Q: The target is a WXG100 family type VII secretion target protein from Dermabacter: MMKGMDPGSVETMAGELESLAVSLRDTGSNAVNMVQSLEWAGEDRENFLAQLGTLAHAGDDNAARLGLLAENARGQVAEQRAASSAG

The starting binder is a nanobody: QVQLVESGGGLAKPGGSLRLSCVATGTIYDGYYMGWYRQAPGKDRELVAEIAKIGLITYADSVKGRFTISRDDAKNAVYLQMSDLKSEDTAVYYCNIRIRILSSSGLYDYDYWGQGTRVTVSS

A model of the two together, with the target as the first chain:
Amino acid sequence: MMKGMDPGSVETMAGELESLAVSLRDTGSNAVNMVQSLEWAGEDRENFLAQLGTLAHAGDDNAARLGLLAENARGQVAEQRAASSAG
Amino acid sequence: QVQLVESGGGLAKPGGSLRLSCVATGTIYDGYYMGWYRQAPGKDRELVAEIAKIGLITYADSVKGRFTISRDDAKNAVYLQMSDLKSEDTAVYYCNIRIRILSSSGLYDYDYWGQGTRVTVSS
């Protein structure tokens, strides 16, 4: 629902949401990769990676949700432009 | 509909190497997890290795240091490099891919399994 918002501003917001999604996903993946590259072994490592993995998975899921919000916003602008052109 | 095609199994001698490949068809762009399981005659299926989309890797204790898992999301593929093979590695190896679908009602996970590729290690 984008009533009351300038279409250009909606497109700017959508782009910013996508940028945040990329950053969130990259942060999680980078943290996991860094810890996995350490010379560290044993049960404490496995427990730490399990917890970190949970956080990184949640980040990736939330990045997907941000992307969906951005796509929805763009779809509403496209519908408004099509309706205005026809009218 | 996702279909998994495994390859690379066969006969090896102890100390040898094999590389298993699994390619998904039917539009899996980003498997949430990709992995390999195995089942020896008379035993339960067990996890061998898995790699998450976020990069997290898990190996069974029995294969650590000998097997390496990797994934190629551009090809929707997962690989298992098996080195220093032992007779205990003899089994049917199954590819597994879990996908996660985001919908307005939530997140849903779906598992897909290959038909298996046989690995035999004998002298």

How does it sit?

A: Every structure and binding effect here comes from computation, not experiment. Numbering runs sequentially along each chain, not by an antibody scheme.

The binder lies against a helical surface. In CDR1, Tyr32 and Tyr33 press against the target's His57 and hydrogen-bond to it. In CDR2, Lys53 forms a salt bridge with target Asp60, Ile54 and Leu56 supply nonpolar packing, and Gly55 and Ile57 make backbone hydrogen bonds with target Gln36. In CDR3, Arg100 pairs with target Asp61, while Leu102 rests on target Ala64, Arg65 and Leu68.

Q: Does the first swap in the binder, Ile57 to Leu, strengthen its hold?

A: No, predicted binding stays roughly where it was. Leucine keeps the backbone bond to target Gln36 and adds packing there, and binder Ile54 gains a backbone bond to target Ser29. These extras bring no clear benefit, so the start remains the baseline.

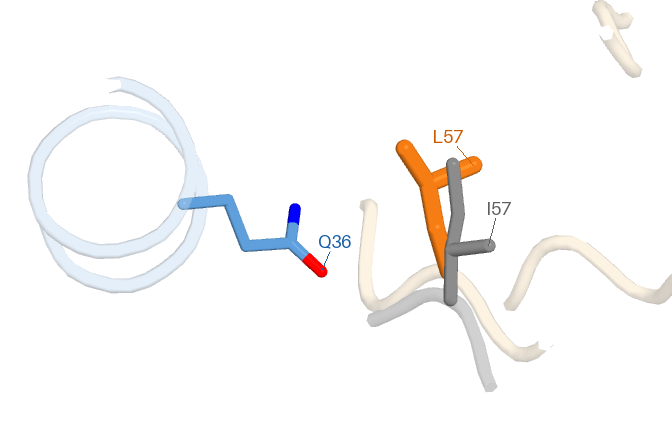
Ile57 to Leu beside target Gln36, with the old side chain gray, the new one orange and target residues blue. In every panel, a dashed line is a polar contact in that particular model; the text follows the consensus of the predictions, so the two can differ.

Q: With Tyr32 to Arg and Leu107 to Tyr, does the binder hold on as well as before?

A: Yes, just as well in the model. Position 32 trades its contacts with target His57 for a salt bridge to Asp61, possibly an even exchange. Tyr107 finds no steady partner, and binder Leu102 loses its packing against target Arg65. Neither swap is kept.

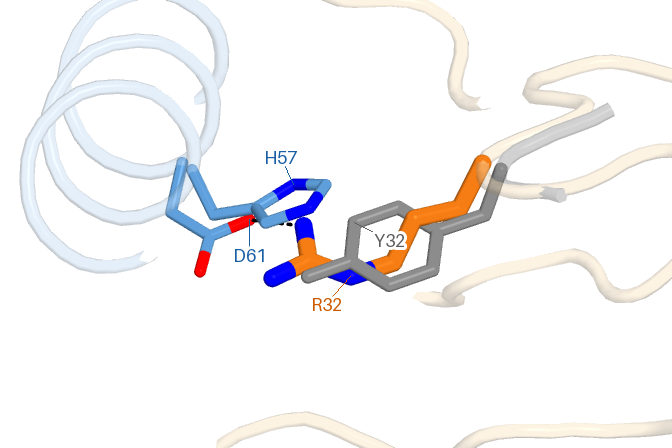
Tyr32 to Arg, with target His57 and Asp61.

Q: Is Lys53 to Arg with Ser103 to Asp expected to enhance or reduce affinity?

A: It is expected to enhance it, and this becomes the baseline. Arg53 keeps the salt bridge to target Asp60 and, like lysine, sits near the target's positive Arg25. Position 103 has no steady contact before or after. Arginine's broad charged group may suit the aspartate better, but the credit cannot be assigned to either swap.

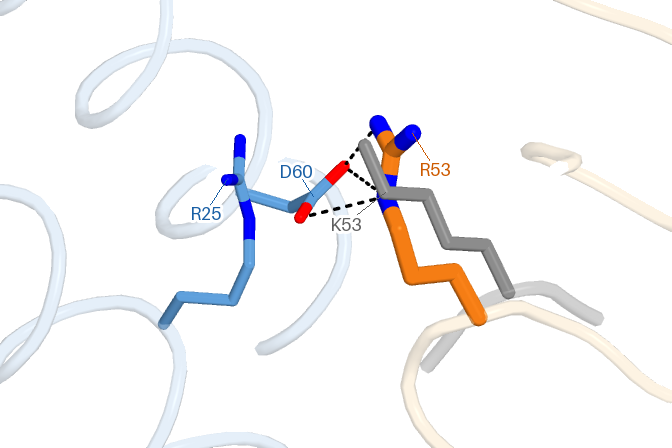
Lys53 to Arg, with target Arg25 and Asp60.

Q: Is Arg100 to Ile an upgrade?

A: No, a large predicted downgrade. Isoleucine has no charge to replace the salt bridge with target Asp61, and the binder can no longer be placed reliably. That suggests the pairing is an anchor.

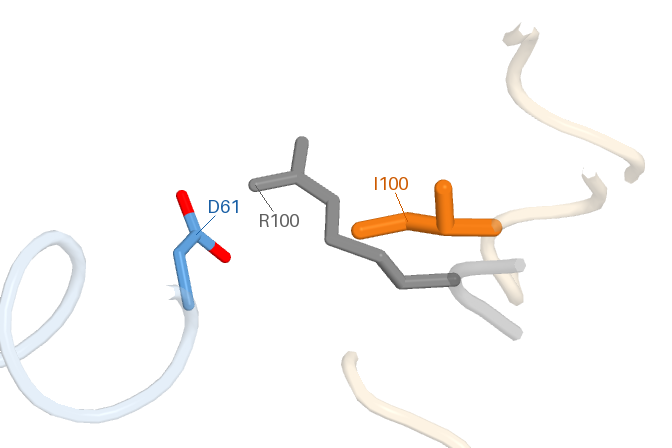
Arg100 to Ile, overlaid on the baseline pose near target Asp61.

Q: Would the Arg53 to Tyr variant bind less well than the baseline?

A: Yes, far less well by prediction. No trustworthy pose emerges. Tyrosine would relieve the repulsion from target Arg25, but losing the salt bridge to Asp60, or fitting a bulky ring, apparently costs much more.

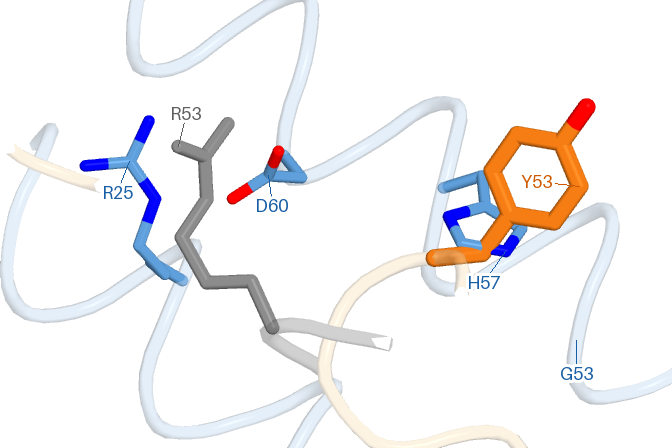
Arg53 to Tyr, overlaid on the baseline pose near target Arg25, His57 and Asp60.

Q: Does Leu102 to Gly with Leu107 to Ile strengthen the hold?

A: No, modelled binding gets weaker. Leu102 covers target Ala64, Arg65 and Leu68, whereas glycine only grazes Leu68. Position 107 shifts its packing from target Asp61 to Arg65. The lost nonpolar surface at 102 is a plausible cause, though this step does not isolate it.

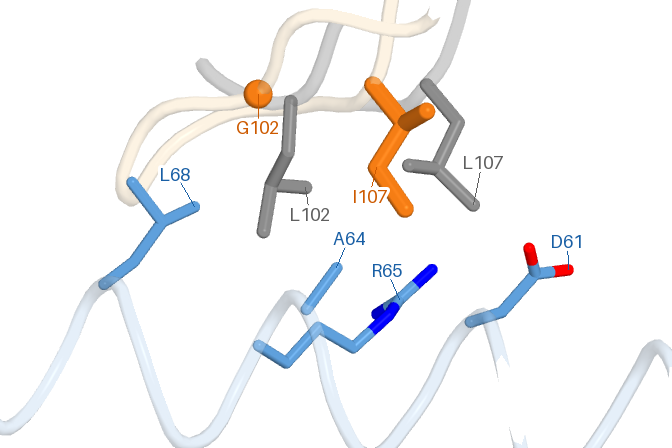
Leu102 to Gly and Leu107 to Ile, with target Asp61, Ala64, Arg65 and Leu68.

Q: Is Arg100 to His expected to enhance or reduce affinity?

A: It is expected to reduce it sharply. The pose becomes uncertain. Histidine is shorter and mostly uncharged at neutral pH, so, taken with the isoleucine result, target Asp61 seems to need a long, positive partner.

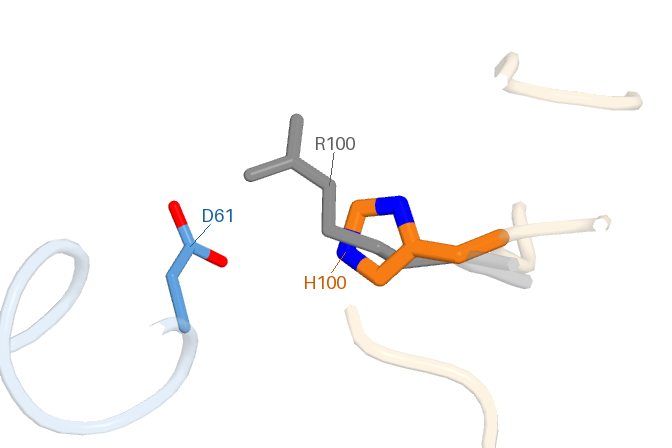
Arg100 to His, overlaid on the baseline pose near target Asp61.

Q: Is Tyr33 to Arg with Gly55 to Lys an upgrade?

A: No, a steep computed downgrade, without a dependable pose. The pair removes a ring that lies against target His57 and adds a long side chain where the backbone bonds to target Gln36. Either could be responsible.

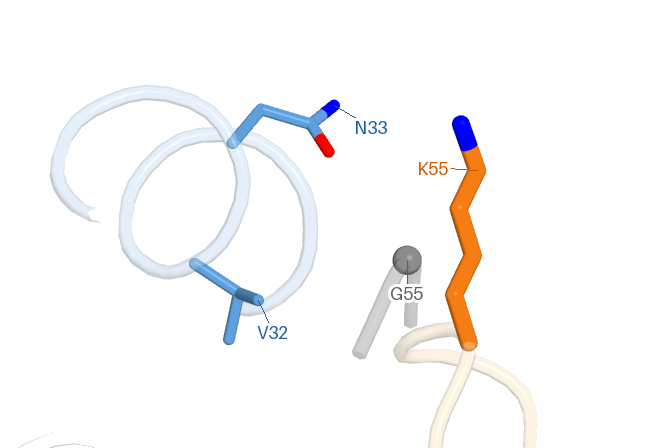
Gly55 to Lys, with target Val32 and Asn33.

Q: Would Tyr33 to Pro bind less well than the baseline?

A: Yes, it is predicted to bind far less well, and its placement is unclear. Proline cannot reproduce tyrosine's hydrogen bond and aromatic packing with target His57, and it may also distort the binder's backbone.

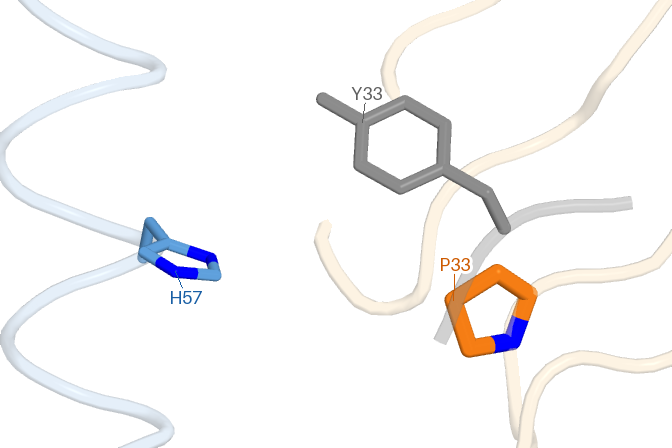
Tyr33 to Pro, with target His57.

Q: Does Ile54 to Leu with Gly55 to Ser strengthen the hold?

A: No, predicted binding gets much weaker, and the model settles on no pose. In the baseline, Ile54 nestles among target Gly53, Ala56, His57 and Asp60, next to Gly55's backbone bond with target Gln36. Leucine branches differently and serine allows fewer backbone shapes, so either might spoil a close fit.

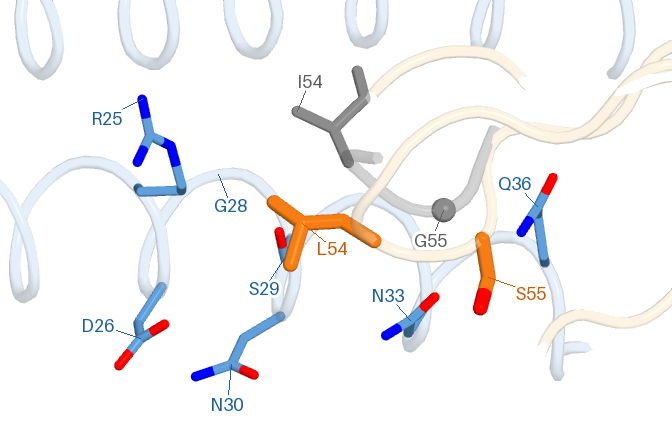
Ile54 to Leu and Gly55 to Ser, overlaid on the baseline pose near target Ser29, Asn33 and Gln36.

Q: With Ile54 to Pro, does the binder hold on as well as before?

A: No, it holds on far less well in the model. With no credible pose, the reason is an inference: proline probably fills isoleucine's space poorly while constraining the CDR2 loop.

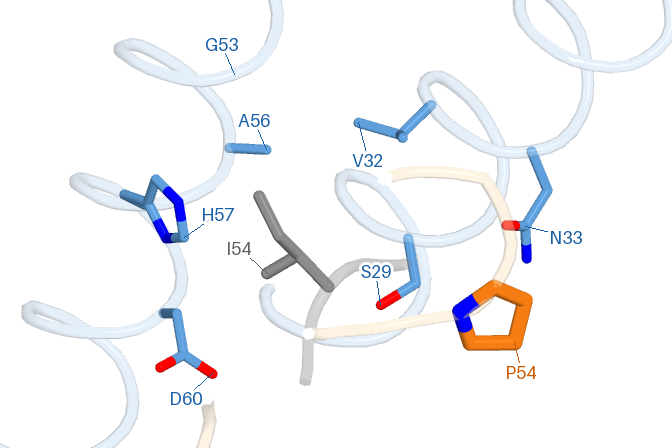
Ile54 to Pro, overlaid on the baseline pose near target Gly53, Ala56, His57 and Asp60.

Q: Is Leu102 to Ile expected to enhance or reduce affinity?

A: It is expected to enhance it, and Ile102 joins Arg53 and Asp103 in the baseline. It still covers target Ala64 and Arg65 but exchanges Leu68 for Asp61, while binder Leu107 eases off that aspartate. Branching closer to the backbone may fit this stretch of helix better.

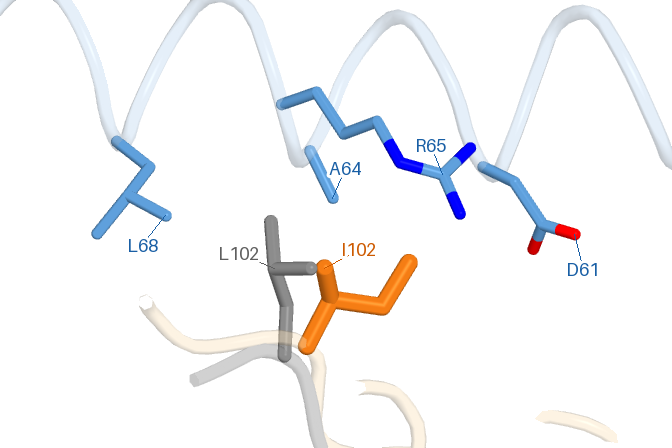
Leu102 to Ile, with target Asp61, Ala64, Arg65 and Leu68.

Q: Is Ser104 to Val an upgrade?

A: No, more of a predicted sidegrade, and it is not kept. Both residues merely brush target Leu68, so valine probably buries little extra surface. Binder Ile54 picks up a backbone bond to target Ser29, again without clear benefit.

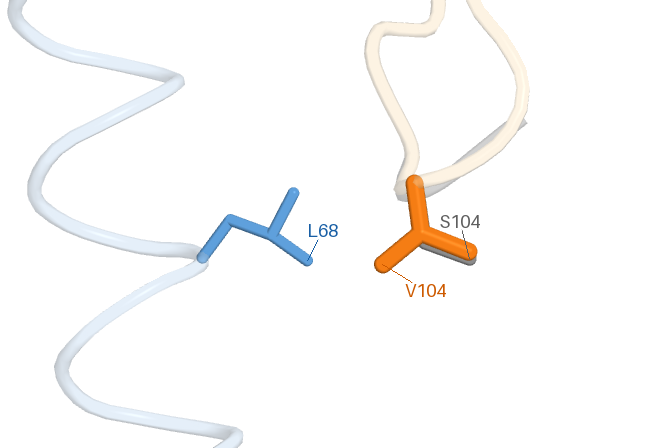
Ser104 to Val, with target Leu68.

Q: Would Ser104 to Val with Leu107 to His bind less well than the baseline?

A: No, about as well by prediction. Binder Asp103, Val104 and Gly106 gain backbone hydrogen bonds with target Arg65, while His107 loses leucine's faint contacts. The new bonds do not translate into a better outcome, and the baseline stands.

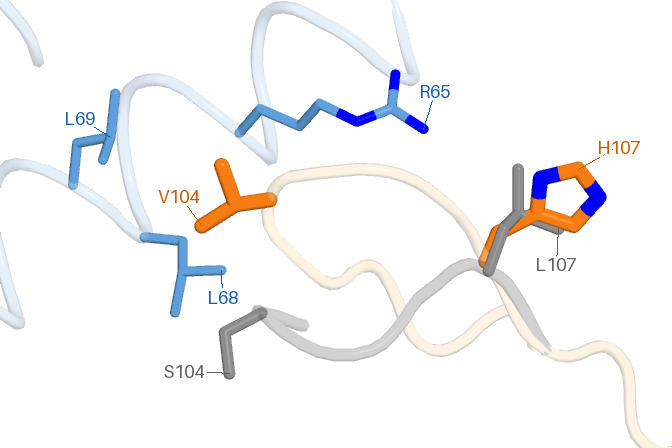
Ser104 to Val and Leu107 to His near target Arg65, Leu68 and Leu69, with the old binder overlaid on the new pose.

Q: Does Thr58 to Asn with Ser104 to Val strengthen the hold?

A: No, computed binding stays about level. Position 58 has no lasting contact either way, and Val104 only skims target Leu68 and Asn72. Both seem peripheral, and neither swap carries forward.

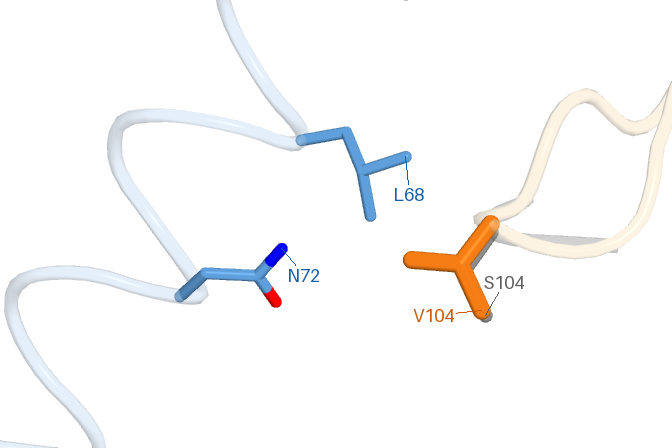
Ser104 to Val, with target Leu68 and Asn72.

Q: With Ile54 to Phe and Ser105 to Asp, does the binder hold on as well as before?

A: No, its predicted hold is much weaker. Phe54 meets target Ala56, His57 and Asp60 just as isoleucine does, and position 105 stays free of steady contact, so the contacts do not explain the drop. An oversized ring or the added negative charge could be at fault.

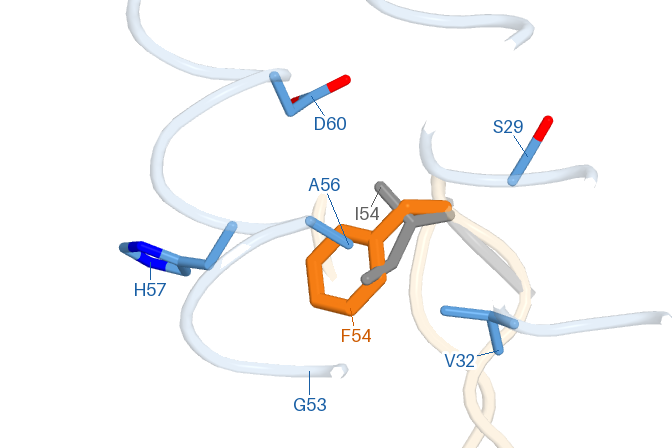
Ile54 to Phe, with target residues including Ala56, His57 and Asp60.

Q: Is Leu107 to His alone expected to enhance or reduce affinity?

A: It is expected to do neither. Leucine's glancing contacts with target Asp61 and Arg65 disappear at no evident cost, suggesting they contribute little. The baseline keeps Leu107.

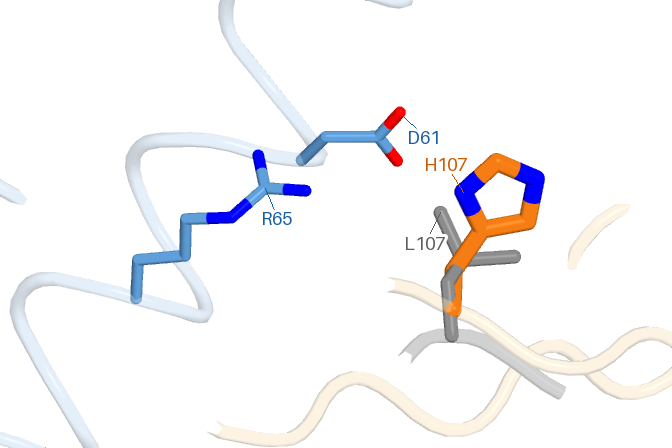
Leu107 to His, with target Asp61 and Arg65.

Q: Is Ala52 to Val with Ser104 to Arg an upgrade?

A: No, a major downgrade in the model, leaving the pose unresolved. In the baseline, Ala52 lightly touches target His57, and Ser104 does the same with target Leu68. Valine might crowd CDR2, or arginine might be repelled by target Arg65, but the two effects cannot be separated.

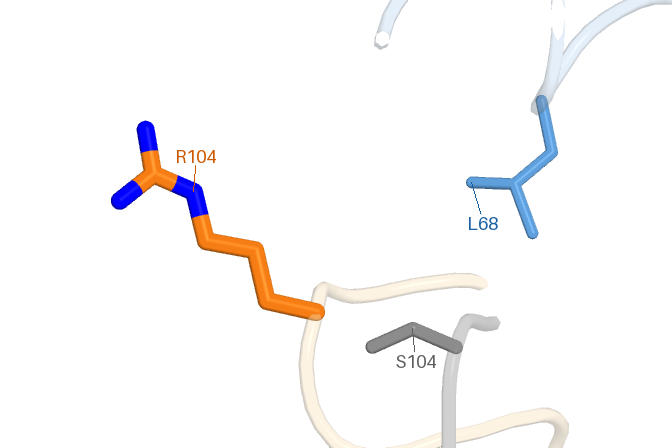
Ser104 to Arg, overlaid on the baseline pose near target Leu68.

Q: Would Ile54 to Leu with Leu107 to Pro bind less well than the baseline?

A: Yes, far less well by prediction, with no reliable placement. Leucine may upset the fit against target Ala56, His57 and Asp60, and proline may bend CDR3 even from a position with little contact. Both steps containing Leu54 fare badly, but neither tests it alone.

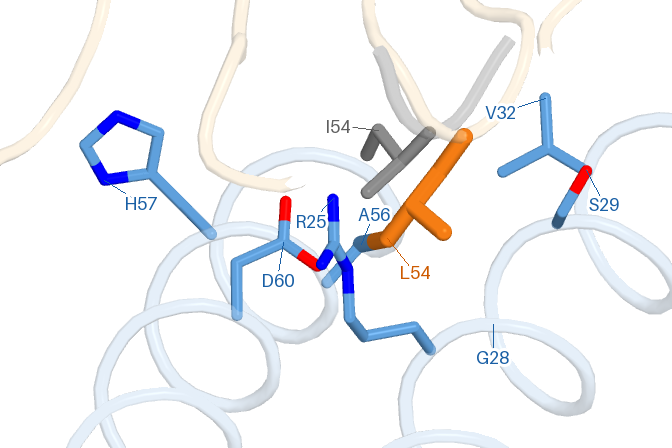
Ile54 to Leu, with target residues including Ala56, His57 and Asp60.

Q: Which design comes out best overall?

A: The one carrying Lys53 to Arg, Leu102 to Ile and Ser103 to Asp. It is predicted to bind far better than the start, with moderate confidence in its modelled interface.

Its sequence is: QVQLVESGGGLAKPGGSLRLSCVATGTIYDGYYMGWYRQAPGKDRELVAEIARIGLITYADSVKGRFTISRDDAKNAVYLQMSDLKSEDTAVYYCNIRIRIIDSSGLYDYDYWGQGTRVTVSS

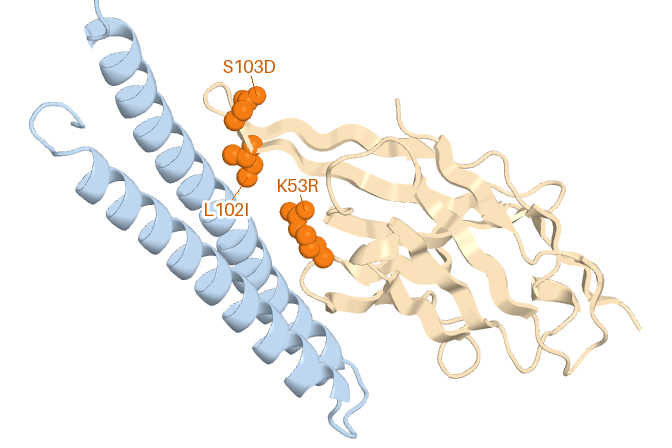
The whole final complex, with the target pale blue, the binder pale orange and side chains that differ from the start as orange spheres.

Q: What does this target want from a binder?

A: The predictions favor long, positive side chains at binder positions 53 and 100, facing the target's Asp60 and Asp61. Around those salt bridges, they favor closely fitted nonpolar residues: Ile54 against target Ala56, His57 and Asp60, and Ile102 against target Asp61, Ala64 and Arg65. They also favor keeping Tyr33 on target His57 and the CDR2 backbone bonds to target Gln36, although Gly55 is never changed alone. Binder Leu56 covers target Val32 and Leu49 but goes untested.

Binder positions 32, 57, 58, 104 and 107 accept some swaps without predicted gain, even when contacts are added. The predictions argue against removing either anchoring charge or putting proline at 33 or 54. Less directly, since the evidence comes from paired swaps, they also argue against stripping the side chain from 102 and against enlarging or reshaping those at 52, 54 and 55.